Edits to a nanobody designed against a DUF3303 domain-containing protein

The target is a DUF3303 domain-containing protein from Candidatus Thorarchaeota.

Target sequence: MKYIMFWEYDFEDHARVIAKLKQFRESIKKEPEKFPKFISKNYAMLEGPRGFQLLETENEDHLANFVLHYQPEVSFDFQPIMEVKKSLELMDRMKK

Starting nanobody, numbered sequentially along the chain: DVQLVESGGGLVQPGGSLRLSCAASGRIFSSNLLGWFRQAPGKEREFIGAIRWGSGKEYYALSEKGRFTISRDNSKNTLYLQMNSLRPEDTAVYYCAALSLYLSGRVNRWYWGQGTLVTVSS

Co-folded model of the target and the binder:
């Protein structure tokens, strides 16, 4: 399943969130199997600190491990996504 | 809605052990994560660990070094934190918390208990 992940934190938490990002970079090198595949660059909104990144996983533990690392500072919202072409193909099959 | 009430805090000597309890009431779904946080005086609240209510899968903070163990008793709707080899640095208010987490959908805010104070001092 592919997701768009929105993330957000309060600016007063910025230094702690950056420290957790550095820890996460080390952890994913050592144990990549614990985390989802990140399938896009991470984009920050111009009004921050908030942004989004695309990811892919079939394992809820990947999301739990990732989300829990950033708690309580970072809020996340995951929405399932698919390519528009695939969505249209599914709609065509349902009409038949 | 879920309500969470912590108990079992108190004064303990360095090197000692303590078990915290969190009585949960209201709707708790099998997909919920229930967990523990702590906040030392003048510091930010930090994650300790969580358990997936249905499966019993445990998740610990990356910094956790194996002194703390999370467990649950579904028949009593109770979450536990076993703390061993306690140090003065473990002095904090310990919070029970609940979160909904799915493979898809929103990961929302934690629901918090009121906290229980643990003091580690000789």

All structures and binding outcomes are predictions from modelled complexes, not measurements.

Step 1 changes binder lysine 57 to glutamate in CDR2 and leucine 103 to arginine in CDR3. The variant is a weaker predicted binder than the parent sequence, the best design so far, and is discarded. Lys57 lies against target Asp61 and Leu103 grazes target Tyr3 and Leu63, whereas the variant cannot be placed reliably. Repulsion between the new glutamate and Asp61 may contribute.

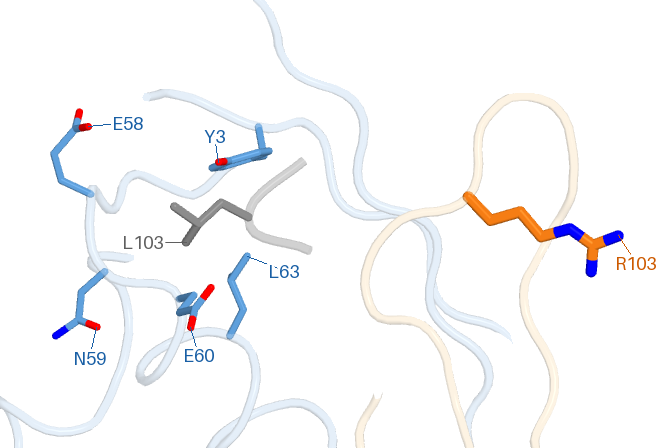
Leucine 103 to arginine, overlaid on the parent pose, with the old side chain gray, the new one orange and target Tyr3, Glu60 and Leu63 blue. These views use one predicted model apiece and draw its polar contacts as dashes; a bond that most other predictions lack is treated as absent in the text.

Step 2 changes arginine 52 to threonine in CDR2 and serine 104 to leucine in CDR3. Modelled with the target, the variant seems a weaker binder and is dropped. Arg52 forms a salt bridge with target Glu60, and Ser104 brushes target Phe78 and Pro80. The new pose is uncertain, but neutral threonine cannot preserve that bridge.

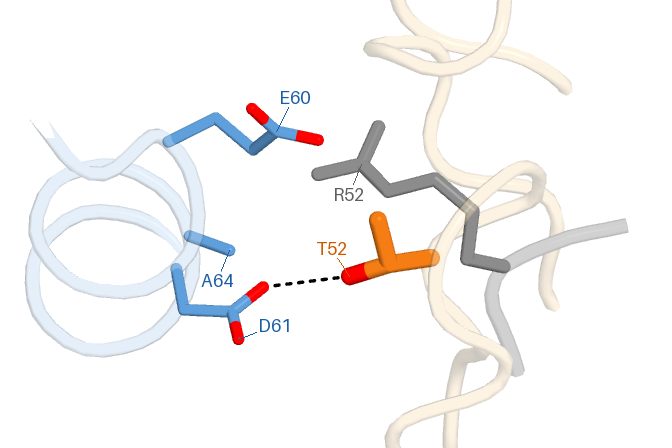
Arginine 52 to threonine, with target Glu60, Asp61 and Ala64.

Step 3 changes arginine 106 to lysine in CDR3. The predicted effect on binding is neutral, and the parent sequence stands. Arginine makes marginal contact with target Asp77, as lysine does with Phe76 and Asp77. Keeping a long, positive side chain at a lightly engaged position probably alters little.

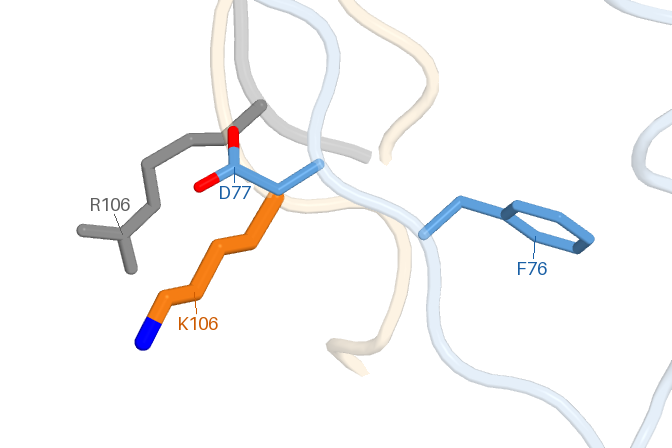
Arginine 106 to lysine, with target Phe76 and Asp77.

Step 4 changes lysine 57 to alanine and tyrosine 59 to isoleucine in CDR2. We expect weaker binding, and neither edit is kept. Both original residues lie against target Asp61, and Tyr59 also hydrogen-bonds to it while covering Ala64, Asn65 and Leu68 on the same helix. The variant has no dependable pose, and the missing hydroxyl, ring and positive charge could each matter.

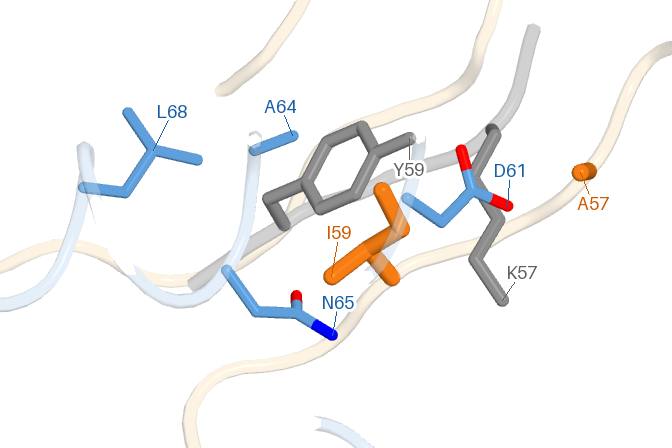
Tyrosine 59 to isoleucine and lysine 57 to alanine, with target Asp61, Ala64, Asn65 and Leu68.

Step 5 changes leucine 103 to tyrosine and arginine 106 to proline. Calculations indicate that the pair disfavors complex formation, so it is discarded. Leu103 only skims target Tyr3 and Leu63, as Arg106 does target Asp77. With the variant's placement unresolved, these faint contacts do not explain the loss.

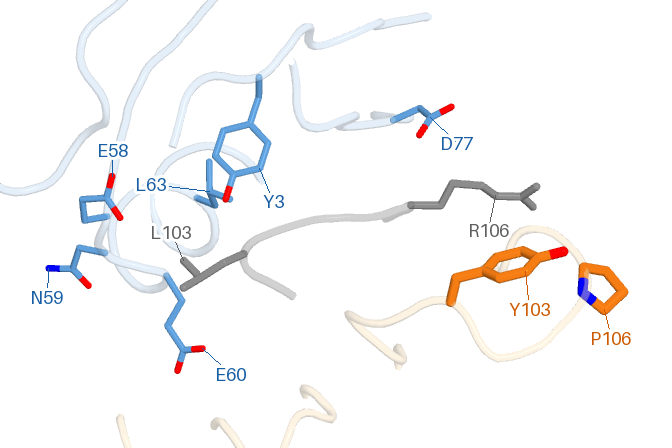
Leucine 103 to tyrosine and arginine 106 to proline, overlaid on the parent pose, with target Tyr3, Leu63 and Asp77.

Step 6 changes leucine 33 to lysine in CDR1 and tyrosine 102 to leucine in CDR3. The variant is a weaker predicted binder and is dropped. Leu33 rests on target Leu68, and Tyr102 grazes target Leu63. The new contacts are uncertain, but a charge beside hydrophobic Leu68 is plausibly costly.

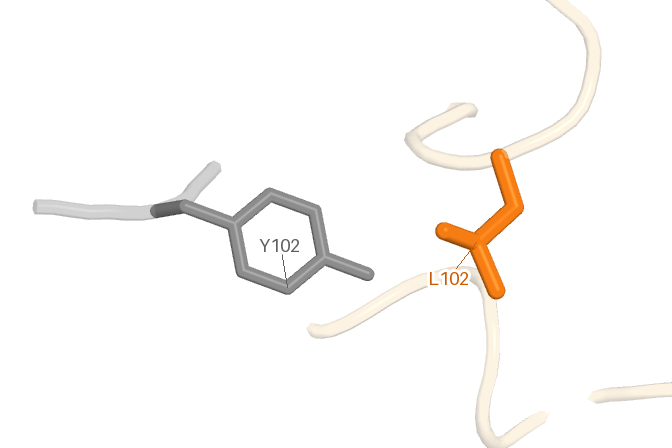
Tyrosine 102 to leucine, overlaid on the parent pose, with no target residue near enough to draw.

Step 7 changes leucine 101 to tyrosine and valine 107 to proline in CDR3. In the modelled complex, the variant seems a stronger binder, and it becomes the parent sequence. Position 101 trades packing against target Ala64 for a light touch on Glu60, while position 107 adds target Ser75 to its faint contacts with Phe76 and Asp77. Binder Tyr102 now packs against target Val67 and Phe78, and binder Gly105 gains a backbone hydrogen bond to target Asp77. The pair may therefore help by reseating the loop, though neither edit can be credited alone.

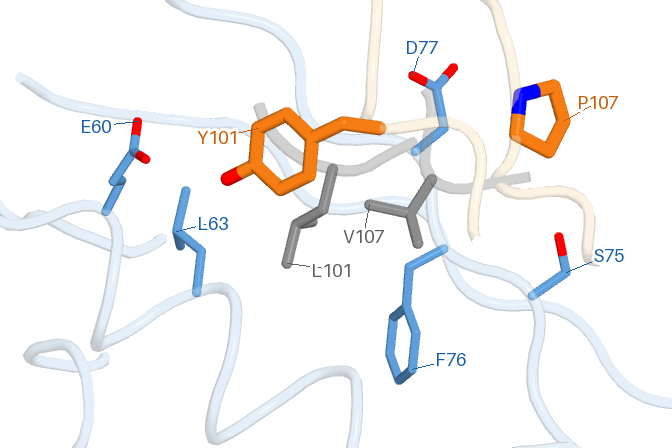
Valine 107 to proline and leucine 101 to tyrosine, with the old binder overlaid on the new pose beside target Glu60, Leu63 and Ser75 to Asp77.

Step 8 changes arginine 52 to leucine and, in CDR3, serine 100 to threonine. The predicted effect is strongly negative, and both edits are discarded. Ser100 has no persistent target contact, whereas Arg52 pairs with target Glu60. No reliable pose emerges, but losing that salt bridge is the likelier cause.

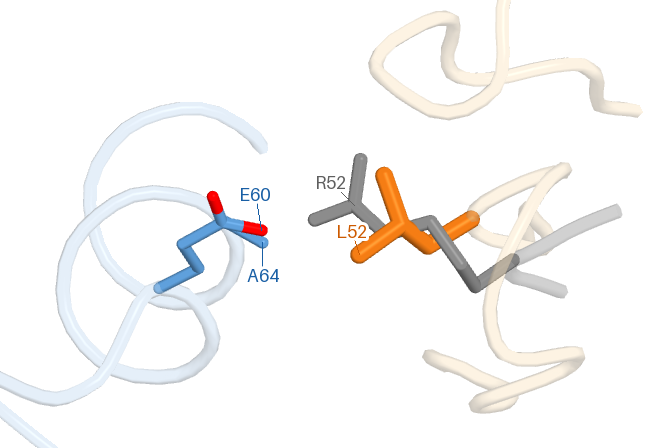
Arginine 52 to leucine, with target Glu60 and Ala64.

Step 9 changes leucine 34 to methionine in CDR1 and leucine 103 to serine. We expect weaker binding than for the parent sequence, which is retained. Neither leucine consistently touches the target, and the variant's pose is unsettled, so the contacts offer no explanation.

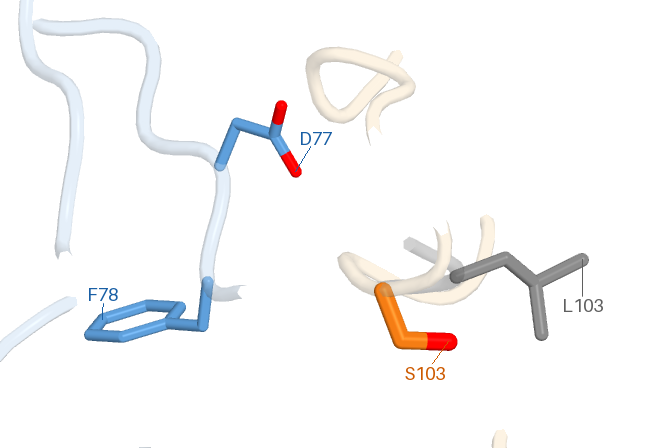
Leucine 103 to serine, with target Asp77 and Phe78.

Step 10 changes serine 104 to valine and glycine 105 to aspartate in CDR3. Calculations indicate that the pair strongly disfavors association, and it is dropped. Ser104 brushes target Asp77, to which the Gly105 backbone hydrogen-bonds. The variant cannot be positioned with confidence, but aspartate could repel Asp77, and both replacements could restrict the loop's backbone.

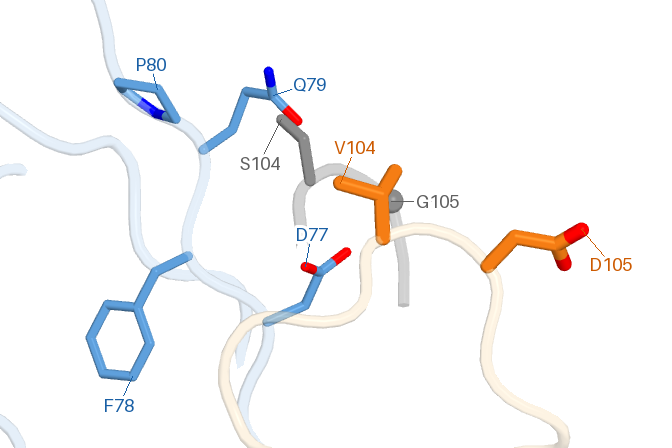
Serine 104 to valine and glycine 105 to aspartate, with target Asp77 to Pro80.

Step 11 changes leucine 103 to serine alone. The variant is a weaker predicted binder and is not kept, so this edit could account for step 9. Leu103 has no lasting target contact and the serine variant has no trustworthy pose, leaving the reason unclear.

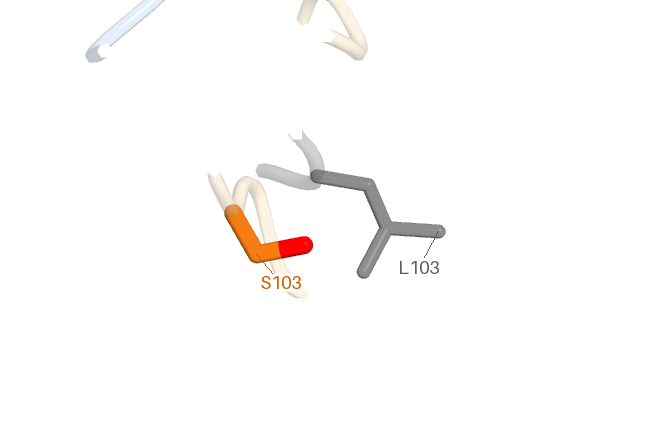
Leucine 103 to serine, with no target residue near enough to draw.

Step 12 changes arginine 52 to leucine and serine 104 to glycine. Modelled with the target, the variant seems a weaker binder and is discarded. Arg52 bridges to target Glu60 and Ser104 skims target Asp77, while the new contacts are unresolved. The lost charge is again a plausible cause, and glycine may also loosen CDR3.

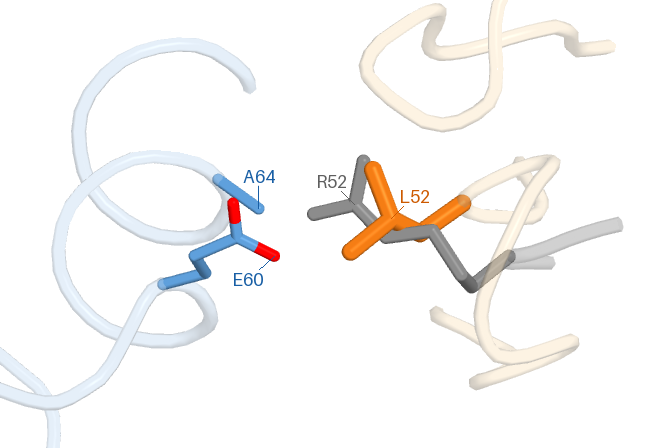
Arginine 52 to leucine, beside target Glu60 and Ala64.

Step 13 changes arginine 106 to lysine and proline 107 to leucine. The predicted effect is negative, and the parent sequence stands. Both original residues lightly touch target Phe76 and Asp77, with Pro107 also reaching Ser75, but the variant has no clear placement. Since the lysine is neutral in step 3, losing proline's backbone constraint is the more probable cause.

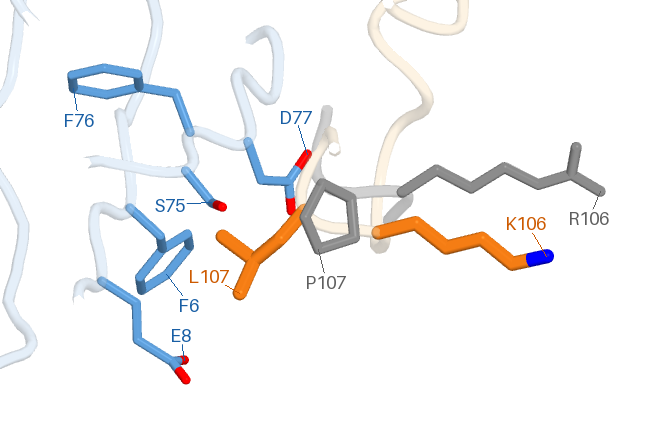
Proline 107 to leucine and arginine 106 to lysine, with target Phe6, Glu8 and Ser75 to Asp77.

Step 14 changes leucine 99 to methionine in CDR3. We expect much stronger binding, and the edit joins the parent sequence. Leucine barely reaches target Val67, whereas methionine packs against it, and binder Ser104 gains a hydrogen bond between its backbone and that of target Phe78. The flexible, unbranched side chain may help this version of the loop settle against both helix and strand.

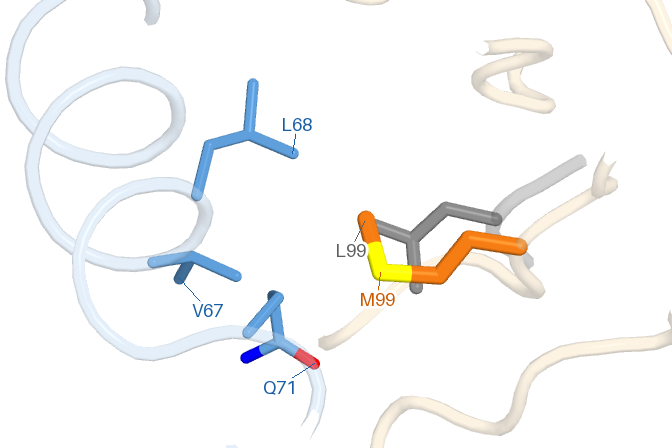
Leucine 99 to methionine, with target Val67, Leu68 and Gln71.

Step 15 changes tyrosine 101 to leucine and tyrosine 102 to arginine. Calculations indicate that the pair disfavors complex formation, and it is dropped. Position 101 exchanges a hydrogen bond to target Glu60 for packing against Leu63, Ala64 and Val67. Arg102 holds no steady contact, giving up tyrosine's packing against target Val67 and Phe78 and its backbone pairing with Phe78. Elsewhere, binder Lys57 loses a salt bridge to target Asp61, and binder Glu44 approaches the like-charged target Asp13. These costs appear to outweigh the new packing.

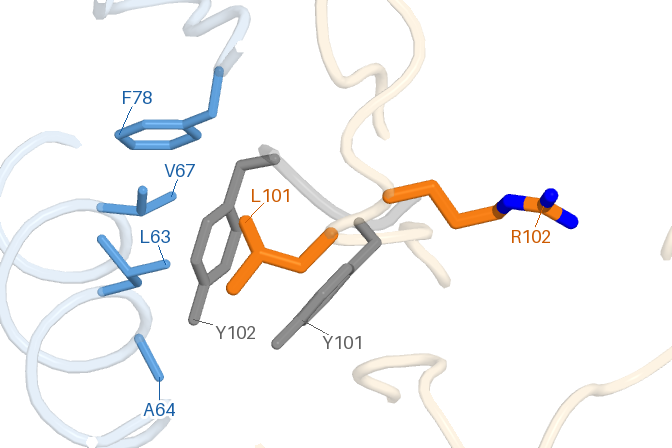
Tyrosine 102 to arginine and tyrosine 101 to leucine, with the old binder overlaid on the new pose beside target Leu63, Ala64, Val67 and Phe78.

Step 16 changes arginine 52 to methionine and, in CDR3, asparagine 108 to tyrosine. The variant is a far weaker predicted binder and is discarded. Arg52 pairs with target Glu60, while Asn108 hydrogen-bonds to target Gln71, Ser75 and Phe76. The new pose is uncertain, but methionine lacks the charge, and bulky tyrosine may disrupt the polar network.

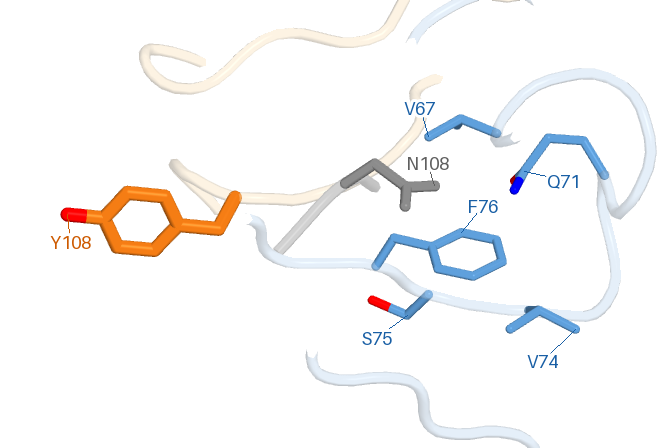
Asparagine 108 to tyrosine, overlaid on the parent pose, with target Gln71, Ser75 and Phe76.

Step 17 changes methionine 99 to valine and leucine 103 to glutamine. The modelled variant seems a stronger binder and becomes the parent sequence. Valine only grazes target Val67, where methionine packs. Leu103 rests on target Phe78, whereas Gln103 makes backbone hydrogen bonds to Asp77 and Phe78 and lies against Pro80. Binder Arg52 gains a salt bridge to target Asp61 and binder Tyr101 gains packing against target Val67, although some packing elsewhere is lost. Better pairing with the target strand may explain the gain, but neither edit is tested alone.

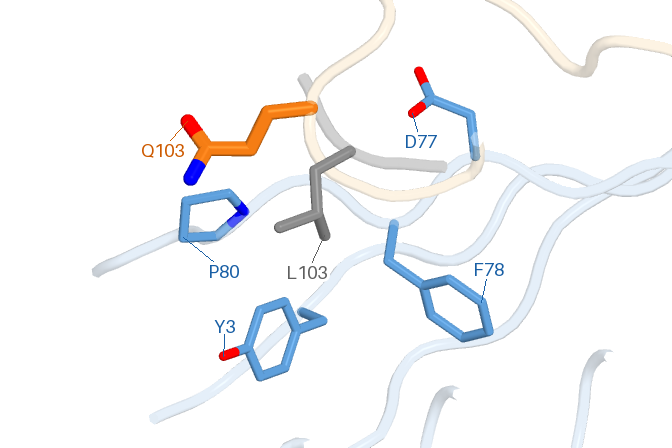
Leucine 103 to glutamine, with target Tyr3, Asp77, Phe78 and Pro80.

Step 18 changes serine 104 to lysine and arginine 106 to histidine. The predicted effect is strongly negative, and neither edit is kept. Both original residues hydrogen-bond to target Asp77 through their backbones, and Ser104 also uses its hydroxyl. The variant lacks a reliable pose, perhaps because the replacements disturb this close arrangement despite lysine's complementary charge.

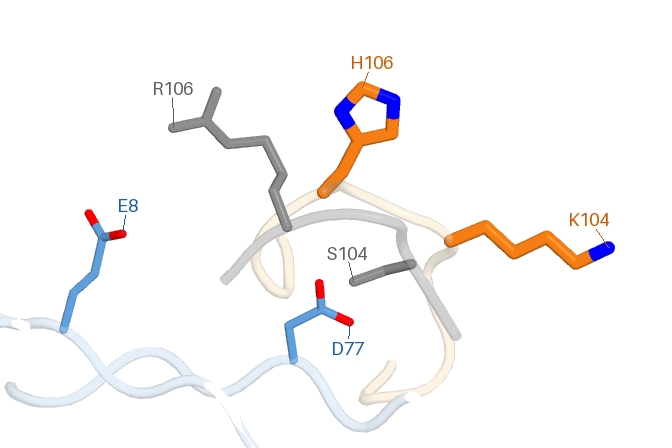
Arginine 106 to histidine and serine 104 to lysine, with target Glu8 and Asp77.

The best design carries leucine 99 to valine, leucine 101 to tyrosine, leucine 103 to glutamine and valine 107 to proline. It is predicted to bind far more strongly than the starting nanobody, with a confidently modelled interface.

Final sequence: DVQLVESGGGLVQPGGSLRLSCAASGRIFSSNLLGWFRQAPGKEREFIGAIRWGSGKEYYALSEKGRFTISRDNSKNTLYLQMNSLRPEDTAVYYCAAVSYYQSGRPNRWYWGQGTLVTVSS

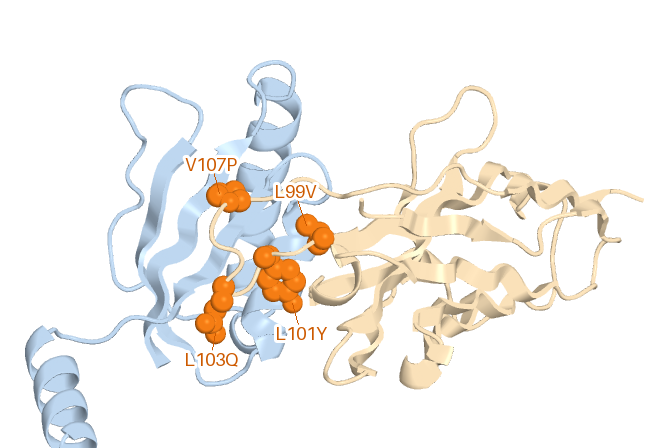
The final complex, with the target pale blue, the binder pale orange and side chains that differ from the start as orange spheres.

The predictions favor a CDR3 whose backbone hydrogen-bonds along target Ser75 to Phe78. In the binder, this goes with glutamine at 103, small serine and glycine at 104 and 105, a positive residue at 106, proline at 107 and asparagine at 108. Against the target helix, they favor tyrosines at 101 and 102 near Leu63 and Val67, a nonpolar residue at 99 whose best size may depend on its neighbours, and binder Leu33, Phe47, Tyr59 and Trp110 around target Leu68. Positive residues at binder 52 and 57 suit target Glu60 and Asp61. Although most evidence comes from paired edits, the predictions argue against removing those charges, placing charge at 33 or 102, replacing Tyr59, shortening 103 to serine, or enlarging 104, 105, 107 or 108.